An arginine projects from a strand of this target, offering a binder both a positive charge to pair with and a long side chain to lean against. The target is a fibronectin type III domain-containing protein from Steroidobacter sp., possibly just one domain of it.

Target sequence: TLPAFSINVVDVSSGGAELSWTPPTQNTDGSTLTNLAGYRIAYGTSPQAMTQSIQVANPGITRYTMDNLSPGTYYFAVRAYTSNGTQSSNSNVFSKVVQ

Starting minibinder, 91 residues: GARILELKEYLFDDGTKAYDILYLDEKGNEWDIDIEFEENGIVTLNLDLISKEKKSYRPKGKYPFPYKPEEIEEKFKEILKLALEKIKELQ

The two are predicted to dock like this:
């Protein structure tokens, strides 16, 4: 079972958002996490309904940059997943106003 | 030439079945083609352009479609064909 983890988000001034996170290294029981397979990013214009999803099927990637976003306020969260499909809970929710 | 470099398949514990395809287009650009079948009867195609220099994925399109669970294989083939057509339009 995967623990929750934290994301950091770095602003990108060219009409986008850049998310980054620290990879999880342990299961919730403290054992070494050996089957991390990637991340899923949830986002949308409502923190209660982040209905858009992006899959990053590469466990070595810990950053994702979005550009070409329409102006508005966006909310983001990330979860990790394993090769057998187990997912963590969402990270913290980050918001960004895109100009 | 253009070709699929990698295909990965996942069954998530929320019931979503996902296909993630690393695709090389004719201009040498790499794309992430992501096709997610959700239990609510919606499949979504996501197209992301990969920038290795910036270590980033750039969204280029997101397209939802209805589907029936018994038709997943047929629908996947249909959506993959659409993805390749959309990538050609975006080149």
């Amino acid at each position: 079972t995967l623990p929750a983890f934290s994301i950091n988000v770095v602003d990108v001034s060219s009409g986008g958002a850049e998310l980054s996170w620290t990879p999880p290294t342990q299961n919730t029981d403290g054992s070494t996490l050996t089957n991390l397979a990637g991340y899923r990013i949830a986002y949308g214009t409502s923190p209660q309904a982040m209905t858009q999803s992006i899959q990053v099927a590469n466990p070595g990637i810990t950053r994702y940059t979005m550009d070409n976003l329409s102006p508005g306020t966006y909310y983001f969260a990330v979860r990790a997943y394993t090769s057998n499909g187990t997912q963590s809970s969402n990270s913290n929710v980050f918001s960004k106003v895109v100009q | 030439g253009a070709r699929i470099l990698e295909l990965k398949e996942y069954l998530f514990d929320d019931g979503t079945k996902a296909y993630d395809i690393l695709y090389l287009d004719e201009k040498g650009n790499e794309w992430d083609i992501d096709i997610e079948f959700e239990e609510n009867g919606i499949v979504t195609l996501n197209l992301d352009l990969i920038s290795k220099e910036k270590k980033s994925y750039r969204p280029k399109g997101k397209y939802p479609f209805p589907y029936k669970p018994e038709e997943i294989e047929e629908k996947f083939k249909e959506i993959l064909k659409l993805a390749l057509e959309k990538i050609k339009e975006l080149q």

The arginine is target R40, which initially forms salt bridges with binder D14 and E36 and touches binder F12. Each step alters the current lead, the best binder so far. All structures and binding outcomes here are computed predictions, not measurements.

## Step 1: strands 4 and 5

Does D48H+S56L+K62Y favour binding or disfavour it?

Result: Favours it, as modelled, and this becomes the current lead. Binder D48 hydrogen-bonded to target Y64, whereas H48 rests against target I54. Binder Y62 lies against target Q52, replacing the lysine's hydrogen bonds to Q52 and the S53 backbone. L56 makes no lasting contact. Broader ring surfaces may help, but no substitution is tested alone.

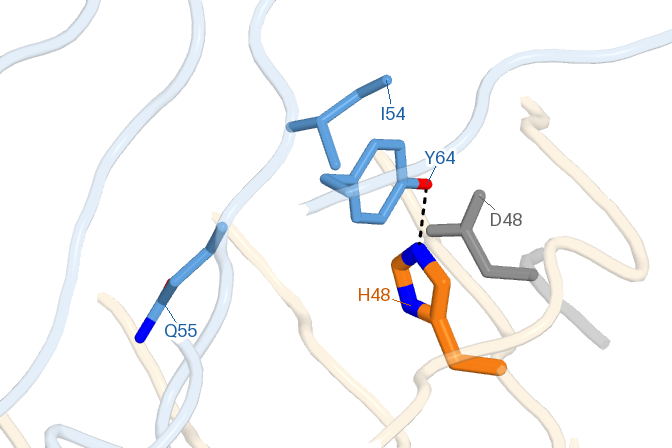
D48H beside target I54, Q55 and Y64, with the old side chain gray, the new one orange and target residues blue. The close-ups each come from a single predicted structure, whose polar contacts are dashed; the text counts only contacts that most of the models share.

## Step 2: strands 1 and 5

Is F12K+P59G an improvement or a regression over the current lead?

Result: A large predicted regression, with no reliable placement on the target. Binder F12 sat among target R40, Y81, G85 and Q87, while binder P59 had no stable contact. Lysine removes the ring and could repel R40, and glycine may loosen strand 5.

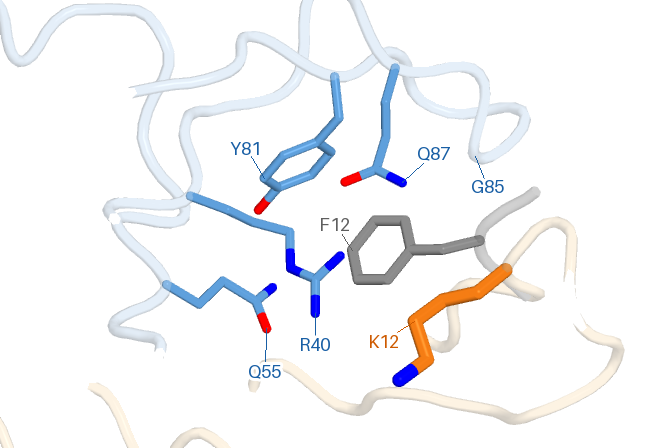
F12K, laid onto the earlier pose, with target R40, Q55, Y81, G85 and Q87.

## Step 3: strands 1, 3 and 5

Does F12N+E36Y+Y62K tend to improve or spoil binding?

Result: It is predicted to spoil it badly, leaving the binder's position uncertain. The substitutions remove the F12 ring, binder E36's salt bridge to target R40 and the tyrosine against target Q52. Their individual costs cannot be separated.

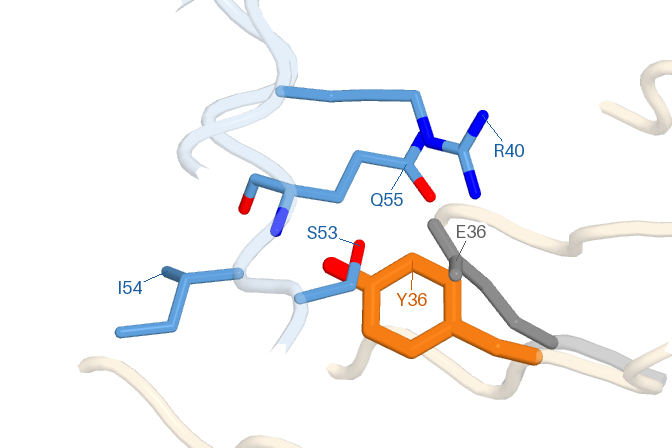
E36Y, laid onto the earlier pose, with target R40, S53, I54 and Q55.

## Step 4: strands 3 and 5

Does D34N+E36M+P59L favour binding or disfavour it?

Result: Favours it in the prediction, and all three are carried forward. Binder N34 hydrogen-bonds to target Q55, which the aspartate only touched. M36 trades the R40 salt bridge for contact with target I54 and Q55, and L59 reaches target Y64. Meanwhile, binder E38 pairs with R40 and bonds to target S53. The set plausibly gains by covering nonpolar surface while keeping the arginine paired.

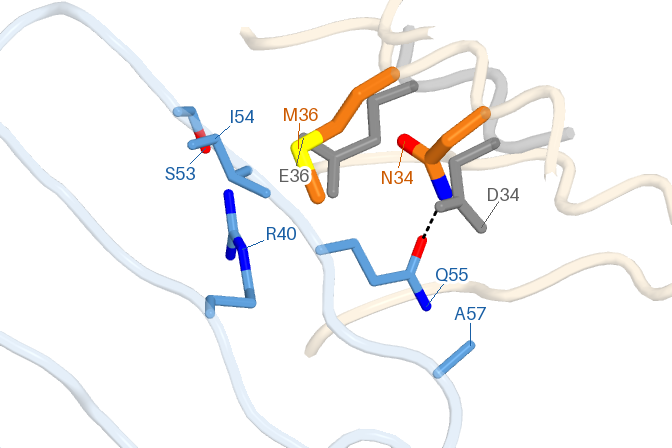
E36M and D34N near target R40, S53, I54, Q55 and A57.

## Step 5: strands 1 to 3

Is F12W+D20K+E38P an improvement or a regression?

Result: A predicted regression, so the current lead stays. Binder W12 keeps the phenylalanine's partners and adds target G85, while K20 gains a hydrogen bond to the target A57 backbone. P38, however, loses the glutamate's bonds to target R40 and S53. That loss, or proline's poor fit in a strand, may outweigh the additions.

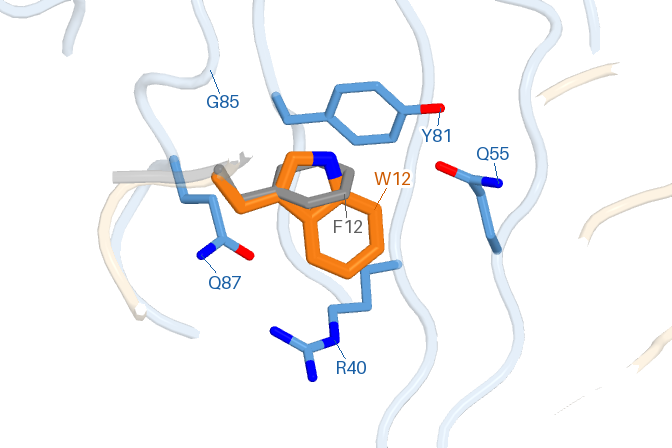
F12W among target R40, Q55, Y81, G85 and Q87.

## Step 6: strands 2 and 4

Does D20G+H48T tend to improve or spoil binding?

Result: It spoils predicted binding severely, and no dependable complex emerges. Binder D20 touched target A57, and H48 by now both touched and hydrogen-bonded to target Y64. The smaller replacements may fall short of these partners, and glycine may destabilise its strand.

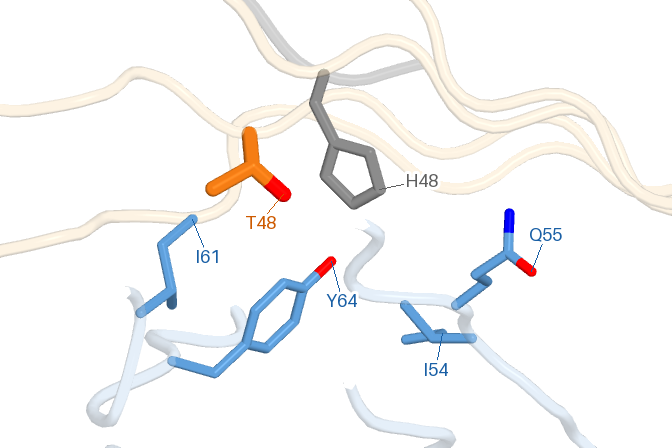
H48T near target I54, Q55, I61 and Y64.

## Step 7: strands 1 and 5

Does F12N+Y57F+K60W favour binding or disfavour it?

Result: Strongly disfavours it, according to a prediction that cannot place the binder with confidence. Binder Y57, which lay against target I61, loses only its hydroxyl, and K60 merely grazed target N68. Losing the F12 ring is the likeliest cause, since steps 2 and 3 share that loss.

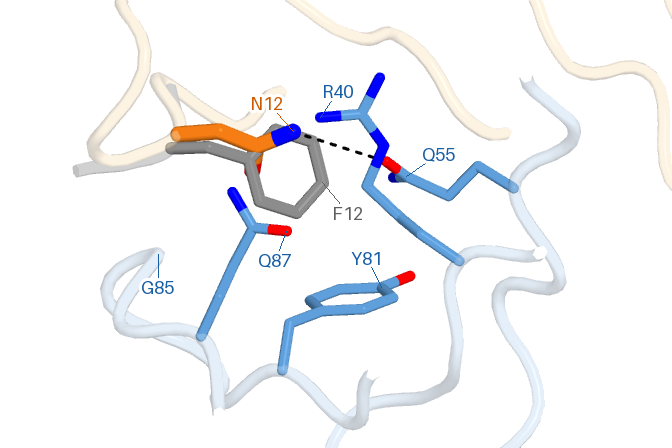
F12N with target R40, Q55, Y81, G85 and Q87.

## Step 8: a loop and two strands

Is D14N+N34L+H48M an improvement or a regression?

Result: A steep computed regression, without a trustworthy pose. Binder N14 lacks the charge that paired with target R40. L34 and M48 cannot reproduce the side-chain hydrogen bonds to target Q55 and Y64, respectively. Any of these polar losses could matter.

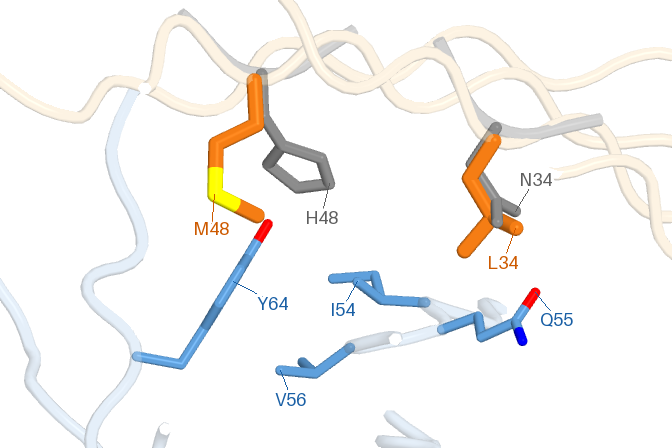
H48M and N34L, laid onto the earlier pose, with target I54, Q55, V56 and Y64.

## Step 9: position 12

Does F12Y tend to improve or spoil binding?

Result: It is expected to spoil it badly, and the modelled placement becomes unreliable. Binder F12 nestled among target R40, Q55, Y81 and Q87, and the only change is an added hydroxyl. This suggests a niche with little tolerance for extra length or polarity at the ring's tip.

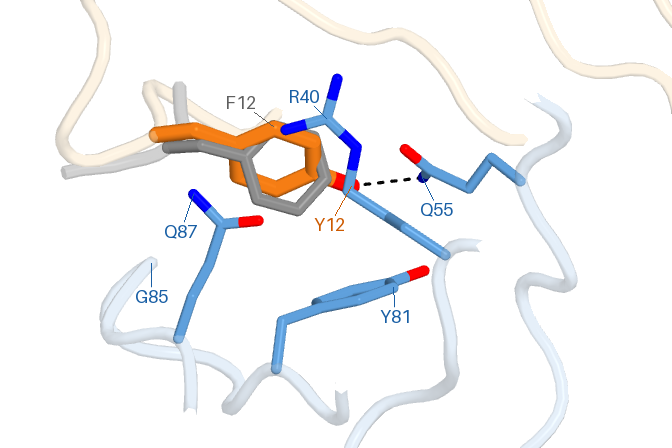
F12Y among target R40, Q55, Y81, G85 and Q87.

## Step 10: position 54

Does K54E favour binding or disfavour it?

Result: Greatly favours it in the model, giving a new current lead. Neither residue in this binder loop holds a lasting target contact, and some interactions elsewhere disappear, including binder E38's salt bridge to target R40. The contacts do not explain the gain, though reversing the charge might help at longer range.

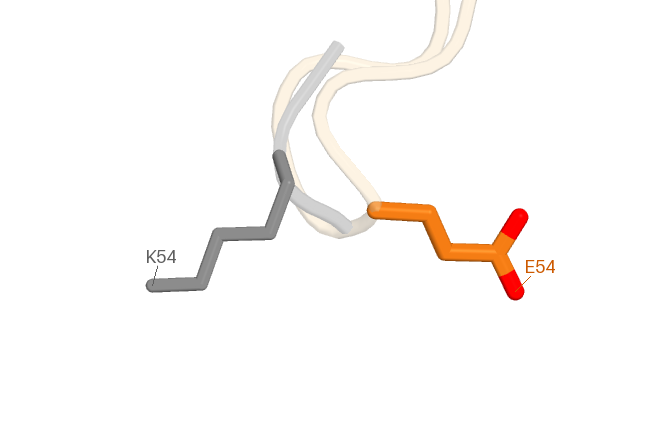
K54E, with no target residue close enough to be drawn.

## Step 11: strands 2, 3 and 5

Is A18V+N34L+Y62W an improvement or a regression?

Result: A large predicted regression. Binder V18 presses against target Q55, which alanine only brushed, and L34 touches it as asparagine did, while binder M36 loses hold of it. W62 retains the tyrosine's contacts with target Q52, S53 and I54. Crowding around Q55 is possible, but such small contact changes leave the drop largely unexplained.

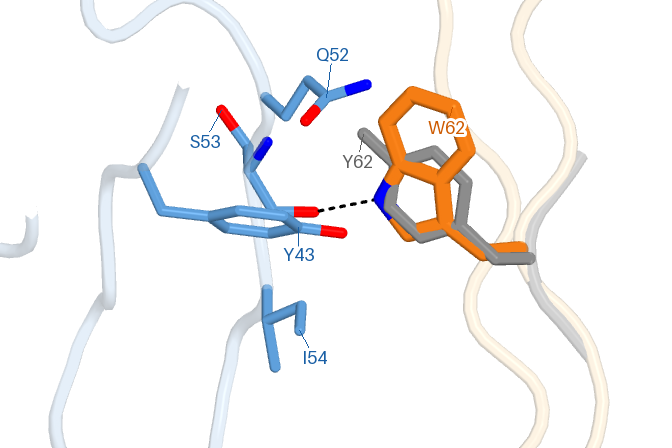
Y62W beside target Y43, Q52, S53 and I54.

## Step 12: positions 13, 48 and 62

Does D13N+H48I+Y62E tend to improve or spoil binding?

Result: It spoils modelled binding badly, and the binder shifts. Binder N13 keeps a hydrogen bond to target Q87 but loses the backbone pairing with G85. I48 touches target Y64 without histidine's hydrogen bond, and E62 abandons target Q52, S53 and I54. Binder Y57 also leaves target V56 and Y64. Loosening several anchors together probably lets the binder slide.

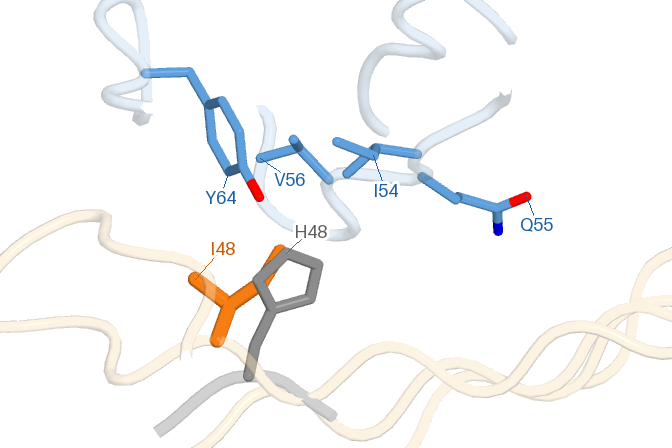
H48I near target I54, Q55, V56 and Y64.

## Step 13: strands 1 and 4

Does L11F+N46Q favour binding or disfavour it?

Result: Neither, the prediction suggests, so the current lead stands. Binder F11, like leucine, only skims the target loop around G85. Q46 preserves asparagine's hydrogen bonds to the target S53 and Q55 backbone and its contact with I54. Either amide seems able to serve this exposed backbone.

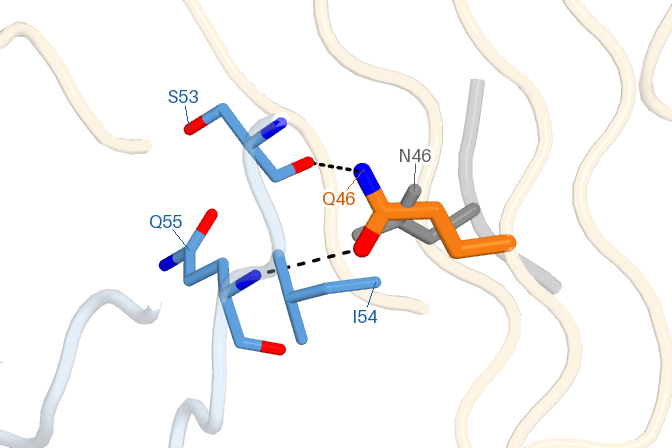
N46Q beside target S53, I54 and Q55.

## Step 14: position 13

Is D13Y an improvement or a regression?

Result: Neither; it is predicted to perform on par and is not kept. Binder Y13 rests against target G85, replacing the aspartate's hydrogen bonds with G85 and Q87, and binder N46 loses its bond to target S53. The ring's contact may compensate, or those bonds may contribute little.

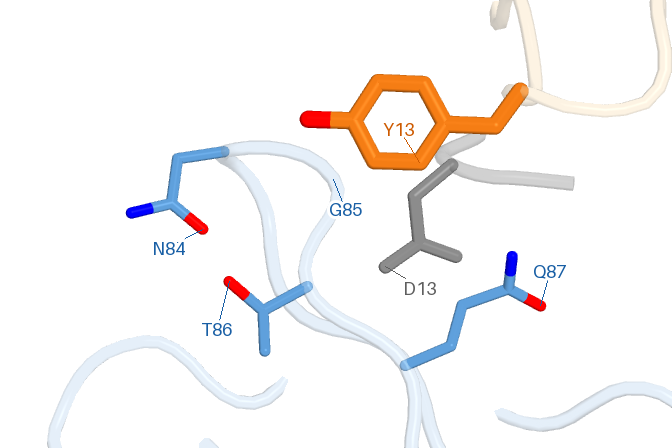
D13Y beside target N84, G85, T86 and Q87.

## Step 15: positions 8 and 44

Does K8R+T44Y tend to improve or spoil binding?

Result: It tends to improve predicted binding, and both are kept. Binder R8 hydrogen-bonds to the target A57 backbone, where lysine had no stable partner. Threonine scarcely reached target S53, but Y44 lies against it and bonds to the T51 backbone. Binder E38 also regains its salt bridge to target R40. Longer reach may help at either position.

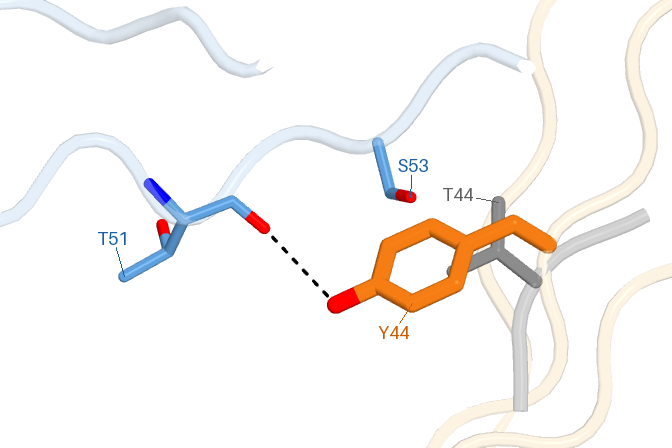
T44Y beside target T51 and S53.

## Step 16: position 12

On this current lead, does F12Y favour binding or disfavour it?

Result: Strongly disfavours it, as computed. Binder Y12 keeps the phenylalanine's partners and even hydrogen-bonds to target Q55. However, binder D13 and D14 lose hydrogen bonds to target Q87, and T16 loses one to R40. Accommodating the hydroxyl apparently disturbs the neighbouring polar network.

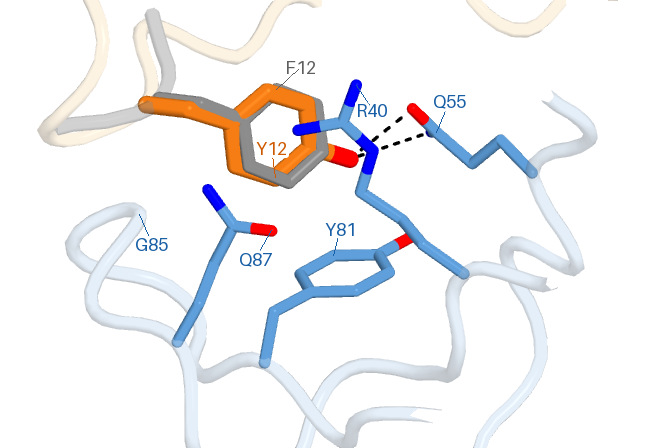
F12Y with target R40, Q55, Y81, G85 and Q87.

## What the predictions favour

The best design is that of step 15, carrying K8R+D34N+E36M+T44Y+D48H+K54E+S56L+P59L+K62Y. Its interface is confidently modelled, and its predicted binding is far better than the starting design's.

Final sequence: GARILELREYLFDDGTKAYDILYLDEKGNEWDINIMFEENGIVYLNLHLISKEEKLYRLKGYYPFPYKPEEIEEKFKEILKLALEKIKELQ

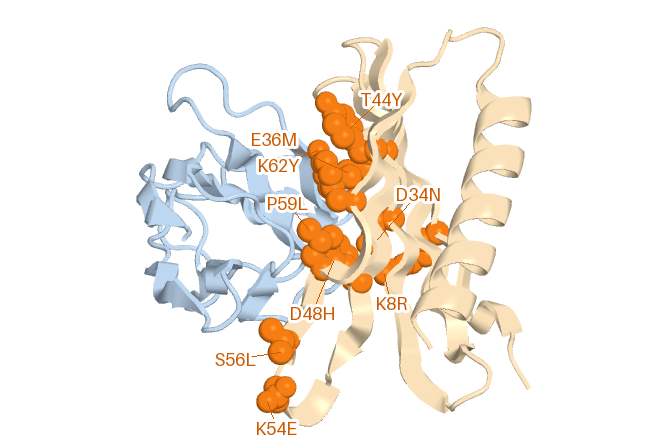
The whole final complex, target pale blue and binder pale orange, with side chains that differ from the start as orange spheres.

The predictions favour phenylalanine at binder position 12, among target R40, Q55, Y81, G85 and Q87, with acidic D14 and E38 nearby to pair with R40. They favour nonpolar M36 and L59 over target I54, and L56, Y57 and hydrogen-bonding H48 around target Y64, where binder strand 5 pairs with target backbone from T62 to T65. Target backbone elsewhere takes hydrogen bonds from binder R8, Y44, Y62 and an amide at 46. Glutamate beats lysine at binder 54 despite making no lasting contact, while positions 11 and 13 tolerate the aromatics tried.

Above all, the predictions advise against replacing F12, even with tyrosine. Replacing H48 or Y62, placing leucine at 34, or putting glycine into the strands or proline at 38 also accompanies poorer predicted binding, though only in combination with other substitutions.